The target is a MazF family transcriptional regulator from Chloroflexota.

Target sequence: MRRGELYRVHWPDGDAKRDRVYLVVSREEFLQRVFSSVVCVPVYSRAIGLSTEVPVGPMEGLKHESVLRCDVLTSVGRHVLTQYVGFISSEKMRAVNRAMASALDIDGRDLR

Starting binder sequence: MSEEEKEDEERVEIIMKQILRAVKKMKKEGADEEAIRRFLKTFLKNLASYEGASPRLLEEVKKKLKEEGLEDLFQ

All structures and binding outcomes here are computed predictions, and none comes from an experiment.

The first design changes binder Phe43 to Met, in the second helix, where the ring packs against target Met59 and Phe87. The substitution is predicted to underperform the starting binder. Methionine keeps the contact with Met59 but loses Phe87, which suggests that a broad aromatic ring spans these two hydrophobic residues better than a thin, flexible chain. Phe43 stays.

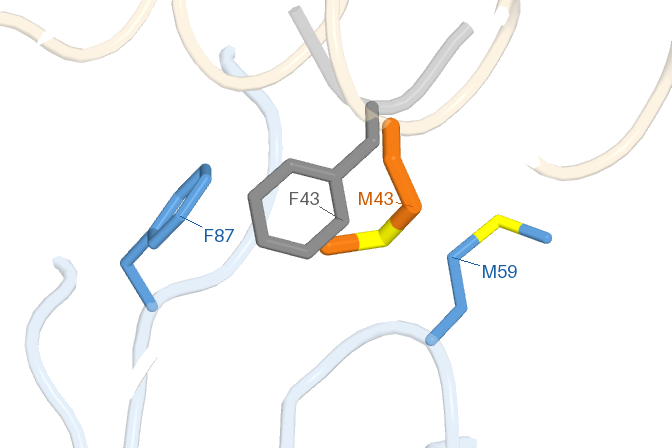
Phe43 to Met beside target Met59 and Phe87, with the old side chain gray, the new one orange and target residues blue. Dashes in these pictures mark polar contacts in a single prediction; only those that persist from model to model count as bonds in the text.

A turn along the same helix, binder Asn46 rests on target Phe87 and Ser89. Once Asn46 to His is introduced, the predicted interaction weakens sharply. Histidine touches more of the target and hydrogen bonds to the backbone of Met59 and Phe87, but binder Glu51 loses its salt bridge to target Arg3. The larger ring may disturb how the helix sits, so the added contacts bring no benefit.

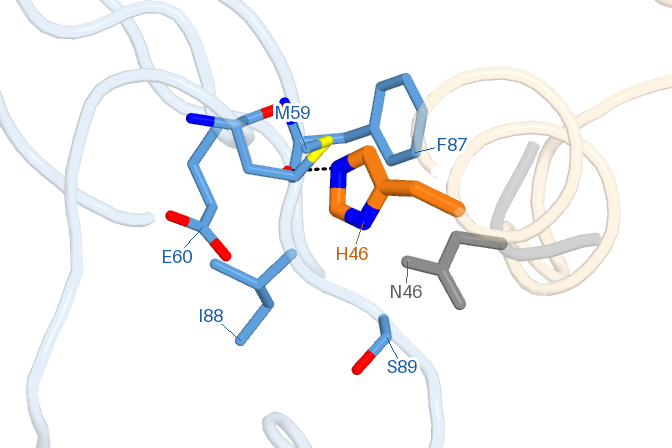
Asn46 to His, with target Met59, Glu60, Phe87, Ile88 and Ser89.

Two mutations in the binder's first helix come next, Glu10 to Arg and Gln18 to Asn. Glu10 has no lasting contact, while Gln18 lies against target Gly61 and hydrogen bonds to the backbone of Pro58 and Met59. Next to the starting binder, this variant is predicted to bind far better. Arg10 also makes no steady contact, but Asn18 shifts its hydrogen bond to the backbone of target Val85, and binder Arg21 and Lys25 now bond to the backbone of target Gly61 and Lys63. The shorter amide may let the helix settle closer, though the two mutations cannot be credited separately. Both are carried forward.

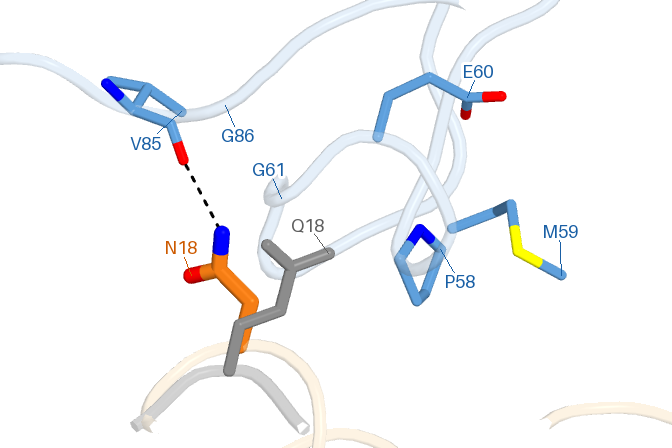
Gln18 to Asn, with target Pro58 to Gly61, Val85 and Gly86.

The next design combines Phe43 to Ile with Tyr50 to Glu. Both binder rings pack on target Phe87; Phe43 also touches Met59, and Tyr50 hydrogen bonds to target Glu5. According to the prediction, the variant binds far worse than the best design so far. Ile43 reaches only Met59, and Glu50 touches Phe87 without the hydrogen bond. Lost aromatic packing and an acid placed near Glu5 are both plausible causes.

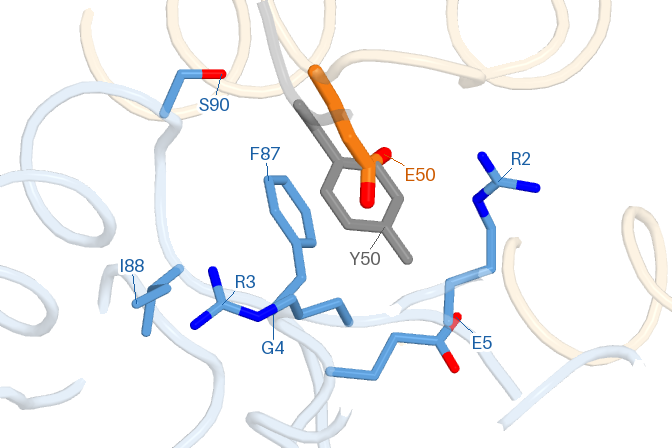
Tyr50 to Glu, with target Arg2 to Glu5, Phe87, Ile88 and Ser90.

Binder Ile14 packs on target Tyr84 and Val85, whereas binder Glu51 now has no stable partner. The variant with Ile14 to Asn and Glu51 to Ala is thought to be about as able to bind as the best design so far. Asn14 retains the packing and adds a hydrogen bond to the Tyr84 backbone, while Ala51 only grazes target Arg2. Position 14 seems to tolerate a polar residue, but neither mutation is kept.

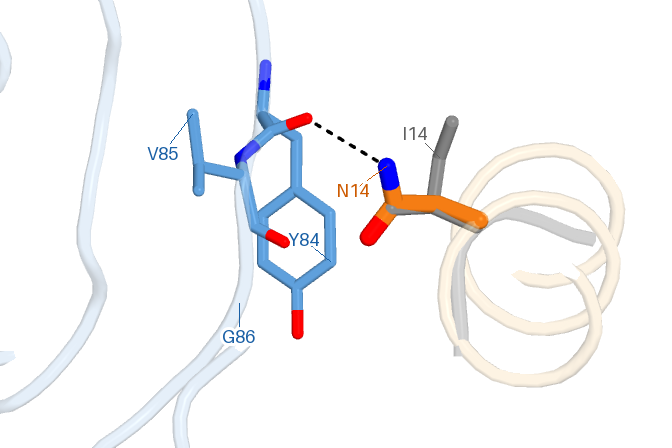
Ile14 to Asn, with target Tyr84, Val85 and Gly86.

Another design changes only Ile14 to Thr, at the same spot against target Tyr84 and Val85. Applied to the best design so far, it favors binding in the model and is carried forward. Threonine touches the same residues, so its own contacts do not explain the gain. Its smaller size may ease the overall fit, as binder Asn46 and Tyr50 regain contact with target Phe87 and Ser89, respectively.

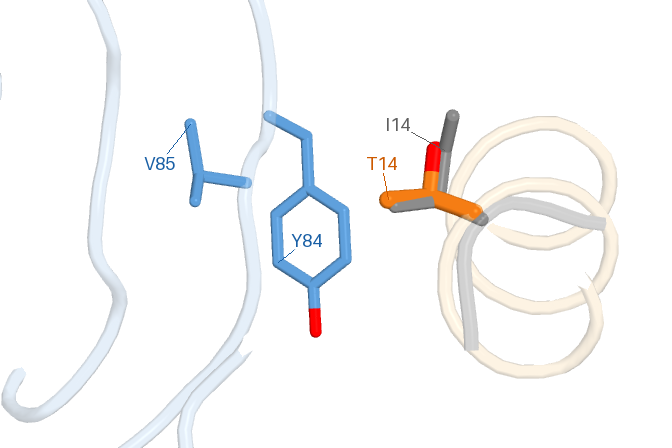
Ile14 to Thr, with target Tyr84 and Val85.

Asn46 to Gln lengthens the binder amide that sits on target Phe87 and Ser89. It is expected to underperform the best design so far. Glutamine keeps Ser89 but slips off Phe87. Together with the histidine result, this suggests a site suited to a compact side chain.

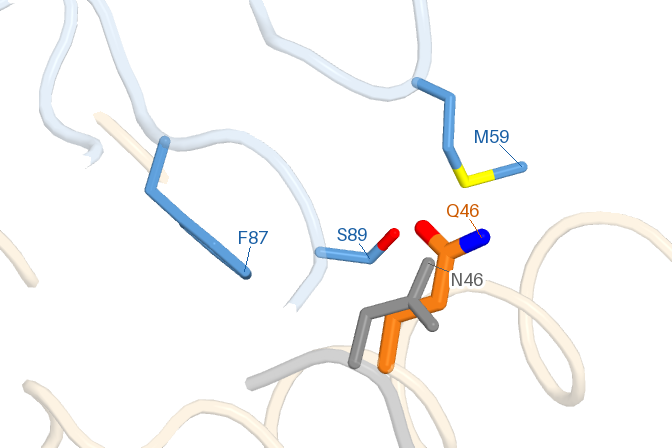
Asn46 to Gln, with target Met59, Phe87 and Ser89.

At the edge of the interface, binder Ser49 just brushes target Ser90. With Ser49 to Glu in place, the computed interaction weakens, and serine is retained. Glutamate makes the same faint contact, so the contacts offer no explanation.

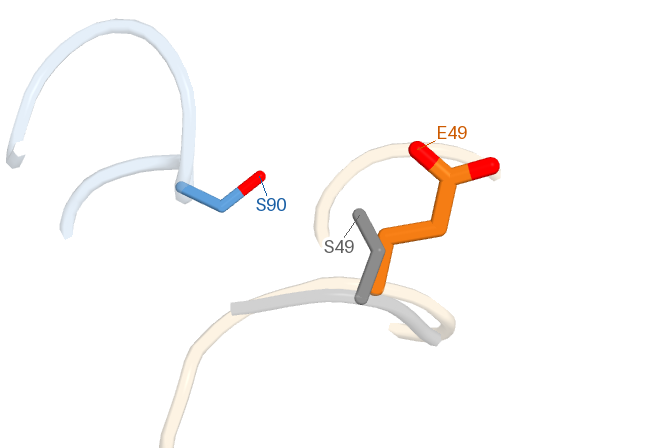
Ser49 to Glu, with target Ser90.

Arg21 to Glu and Phe39 to Ile alter one residue in each of the two binding helices. Arg21 hydrogen bonds to the backbone of target Gly61, and Phe39 packs on target Met59. Compared with the best design so far, the variant is predicted to bind far worse. Glu21 loses the bond, as expected of a carboxylate that cannot donate one. Ile39 still touches Met59, but binder Thr42 no longer does. Either mutation could loosen the hold on this target loop.

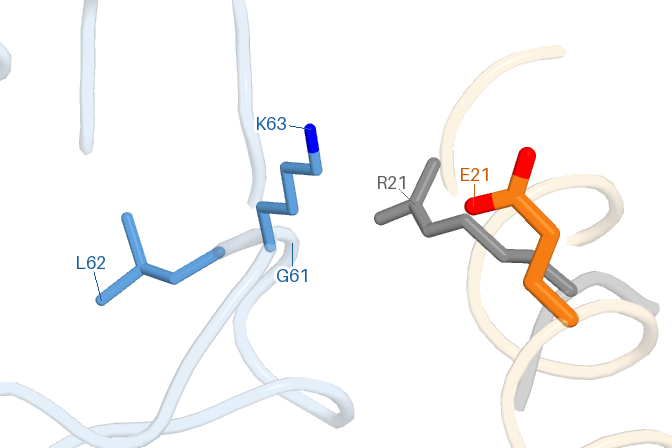
Arg21 to Glu, with target Gly61, Leu62 and Lys63.

The following design pairs Arg10 to His with Asn18 to Arg. Binder Arg10 skims target Tyr84, and Asn18 touches target Gly61 while bonding to the Val85 backbone. The prediction has it binding worse than the best design so far. His10 remains marginal, and Arg18 preserves the hydrogen bond and adds packing on Val85, but binder Glu4 loses its salt bridge to target Arg2. A short residue may fit position 18 better, although position 10 has again changed alongside it.

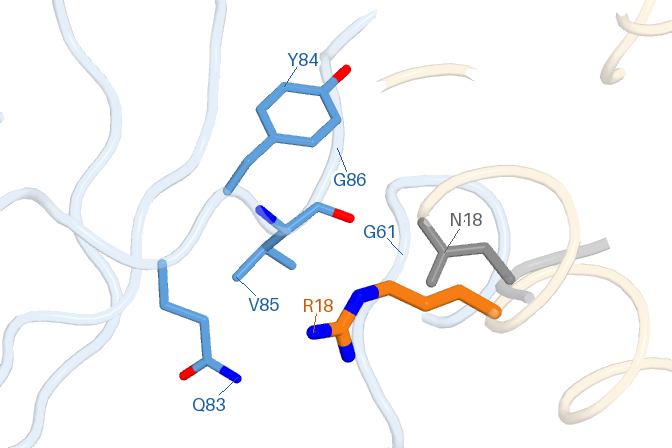
Asn18 to Arg, with target Gly61 and Gln83 to Gly86.

Tyr50 to Phe comes together with Ser54 to Asn. Binder Tyr50 now packs on target Phe87 and Ser89, and Ser54 lies in a binder loop with no regular target contact. The pair is thought to leave the binder better able to bind, and both are carried forward. Phe50 packs on target Arg2, Gly4, Glu5 and Phe87, and its backbone hydrogen bonds to Arg2. Binder Ser49 gains a hydrogen bond to target Ser90, while Asn54 stays out of contact. Removing the hydroxyl plausibly lets the ring nestle against the target's N-terminal segment, but its effect is not isolated.

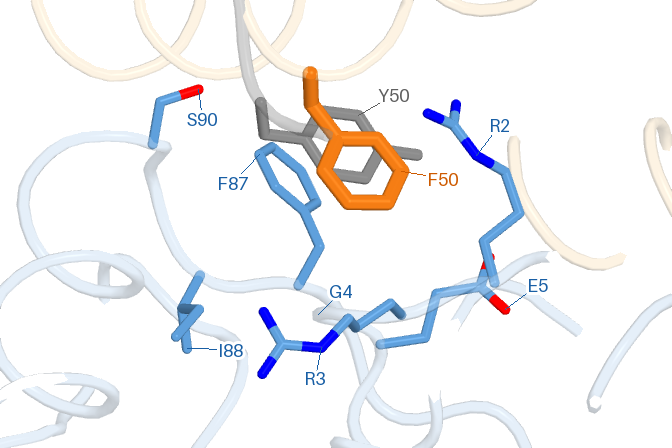
Tyr50 to Phe, with target Arg2 to Glu5, Phe87, Ile88 and Ser90.

Ser49 to Ala and Phe50 to Leu then replace the binder serine bonded to target Ser90 and the ring lying between target Arg2 and Phe87. Applied to the best design so far, they strongly disfavor predicted binding. Alanine cannot make the side-chain hydrogen bond. Leu50 keeps the ring's packing partners but loses the backbone bond to Arg2, and binder Asn18 and Arg21 both lose target Gly61. A poorer fit here may shift the whole binder.

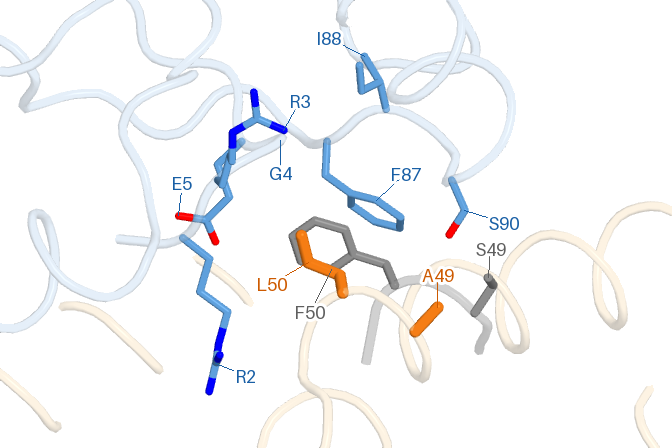
Phe50 to Leu and Ser49 to Ala, with target Arg2 to Glu5, Phe87, Ile88 and Ser90.

Binder Thr42 packs on target Met59, and Asn46 on target Phe87 and Ser89. The combination of Thr42 to Met and Asn46 to Ile is predicted to fall far short of the best design so far. Both new residues keep the same partners, yet binder Arg21 and Lys25 lose hold of target Lys63. The extra hydrophobic bulk may prop the surfaces apart, consistent with the other replacements of Asn46.

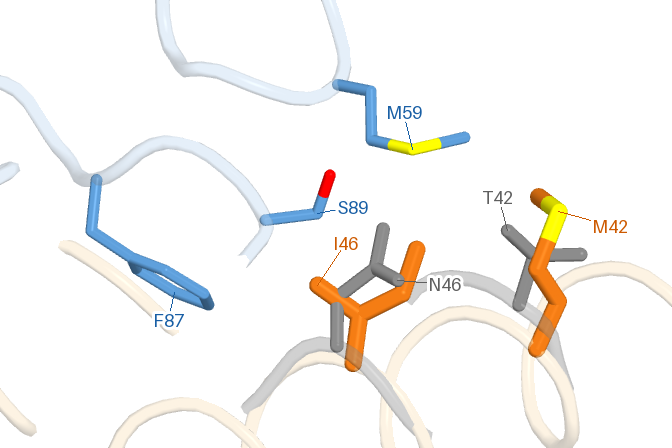
Asn46 to Ile and Thr42 to Met, with target Met59, Phe87 and Ser89.

Arg11 to Phe and Ile15 to Phe put rings into the binder's first helix. Arg11 forms a salt bridge with target Glu5, hydrogen bonds to Tyr7 and packs on Tyr84, which Ile15 touches only lightly. Once both are introduced, the modelled interaction weakens. Phe11 keeps only Tyr84, while Phe15 packs on Tyr84 and Phe87. The new packing apparently does not repay the loss of arginine's polar bonds.

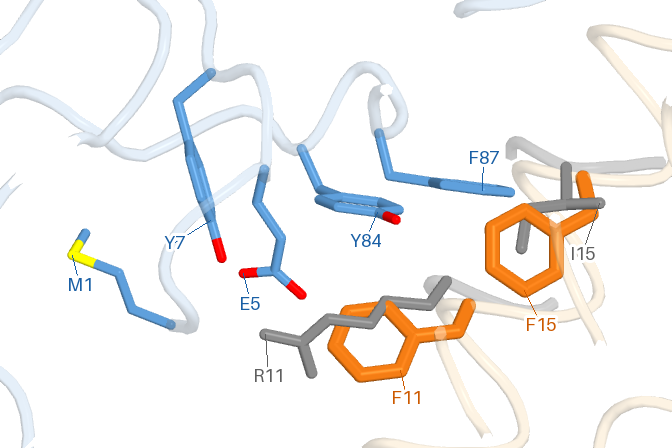
Arg11 to Phe and Ile15 to Phe, with target Met1, Glu5, Tyr7, Tyr84 and Phe87.

Phe50 to Leu returns, now with Ala22 to Val. Binder Ala22 hardly reaches target Pro58, while Phe50 contacts target Arg2, Gly4, Glu5 and Phe87. Next to the best design so far, this variant is expected to bind worse. Val22 packs on Pro58, but Leu50 holds only Phe87. Both leucine designs lose the bond from residue 50 to Arg2, hinting that the ring helps position the backbone.

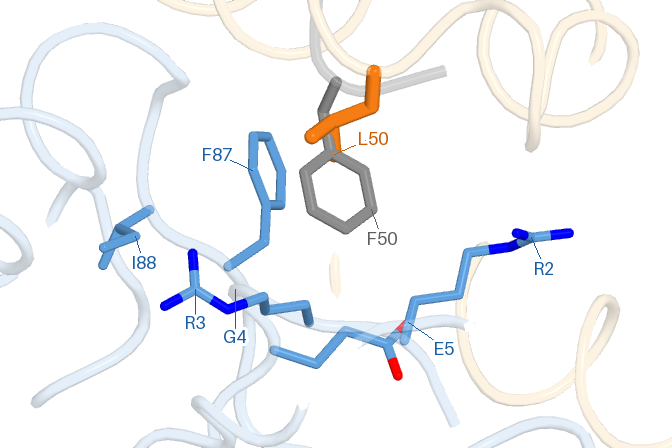
Phe50 to Leu, with target Arg2 to Glu5, Phe87 and Ile88.

Ser49 to Glu also returns, with Asp72 to Lys. Binder Ser49 now hydrogen bonds to target Ser90, and Asp72 sits in a loop without a steady target partner. According to the prediction, binding is about the same as for the best design so far, and neither mutation is kept. Glu49 gives up the bond, and Lys72 finds no partner. The bond may be dispensable, or the lysine may offset a cost; the contacts do not say which.

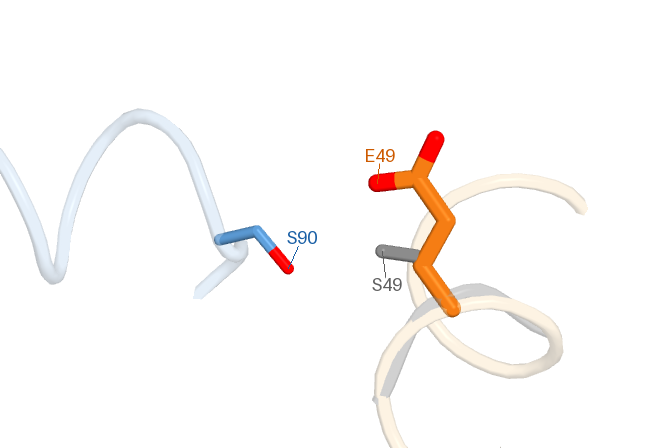
Ser49 to Glu, with target Ser90.

Phe39 to Asn and Phe50 to Met replace the binder ring on target Pro58 and Met59 and the one between target Arg2 and Phe87. The variant is thought to be far less able to bind than the best design so far. Asn39 scarcely reaches Met59, and Met50 keeps Glu5 and Phe87 but loses Arg2 and Gly4. Thinner packing at both ends of the helix's binding face is the likely cause.

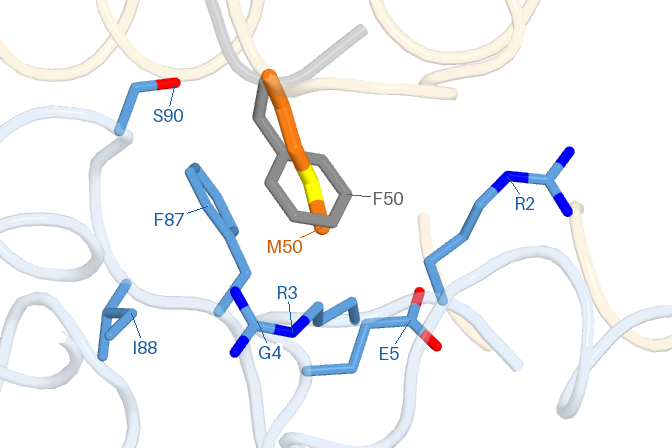
Phe50 to Met, with target Arg2 to Glu5, Phe87, Ile88 and Ser90.

The best design overall carries Glu10 to Arg, Ile14 to Thr, Gln18 to Asn, Tyr50 to Phe and Ser54 to Asn. It is predicted to bind far better than the starting binder, and its interface is modelled with confidence.

Final binder sequence: MSEEEKEDERRVETIMKNILRAVKKMKKEGADEEAIRRFLKTFLKNLASFEGANPRLLEEVKKKLKEEGLEDLFQ

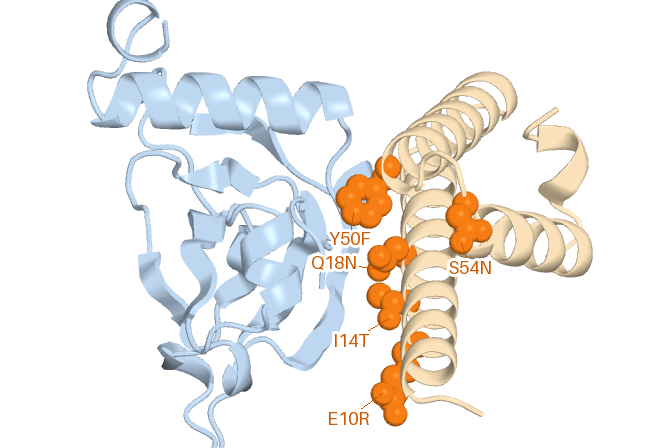
The final complex, with the target pale blue, the binder pale orange and side chains that differ from the start as orange spheres.

Against this target, the predictions favor a hydrophobic second helix covering target Met59 and Phe87. Binder Phe39 covers Pro58 and Met59, Phe43 bridges Met59 and Phe87, Leu47 supports Phe87, and Phe50 extends the patch to the target's N-terminal segment. Among these, compact polar residues are favored at binder positions 42 and 46, with serine at 49.

On the first helix, the predictions favor Arg11 for target Glu5 and Tyr7, small Thr14 and Asn18 against target Tyr84 and Val85, and long hydrogen-bond donors at 21 and 25 for the backbone of target Gly61 and Lys63. They disfavor removing the rings at binder positions 39, 43 and 50, adding bulk at 18, 42 or 46, and giving up the arginines at 11 and 21. Only the preferences at 14, 43, 46 and 49 rest on single mutations, and the one at 49 is uncertain; the others are inferred from pairs or from contacts alone.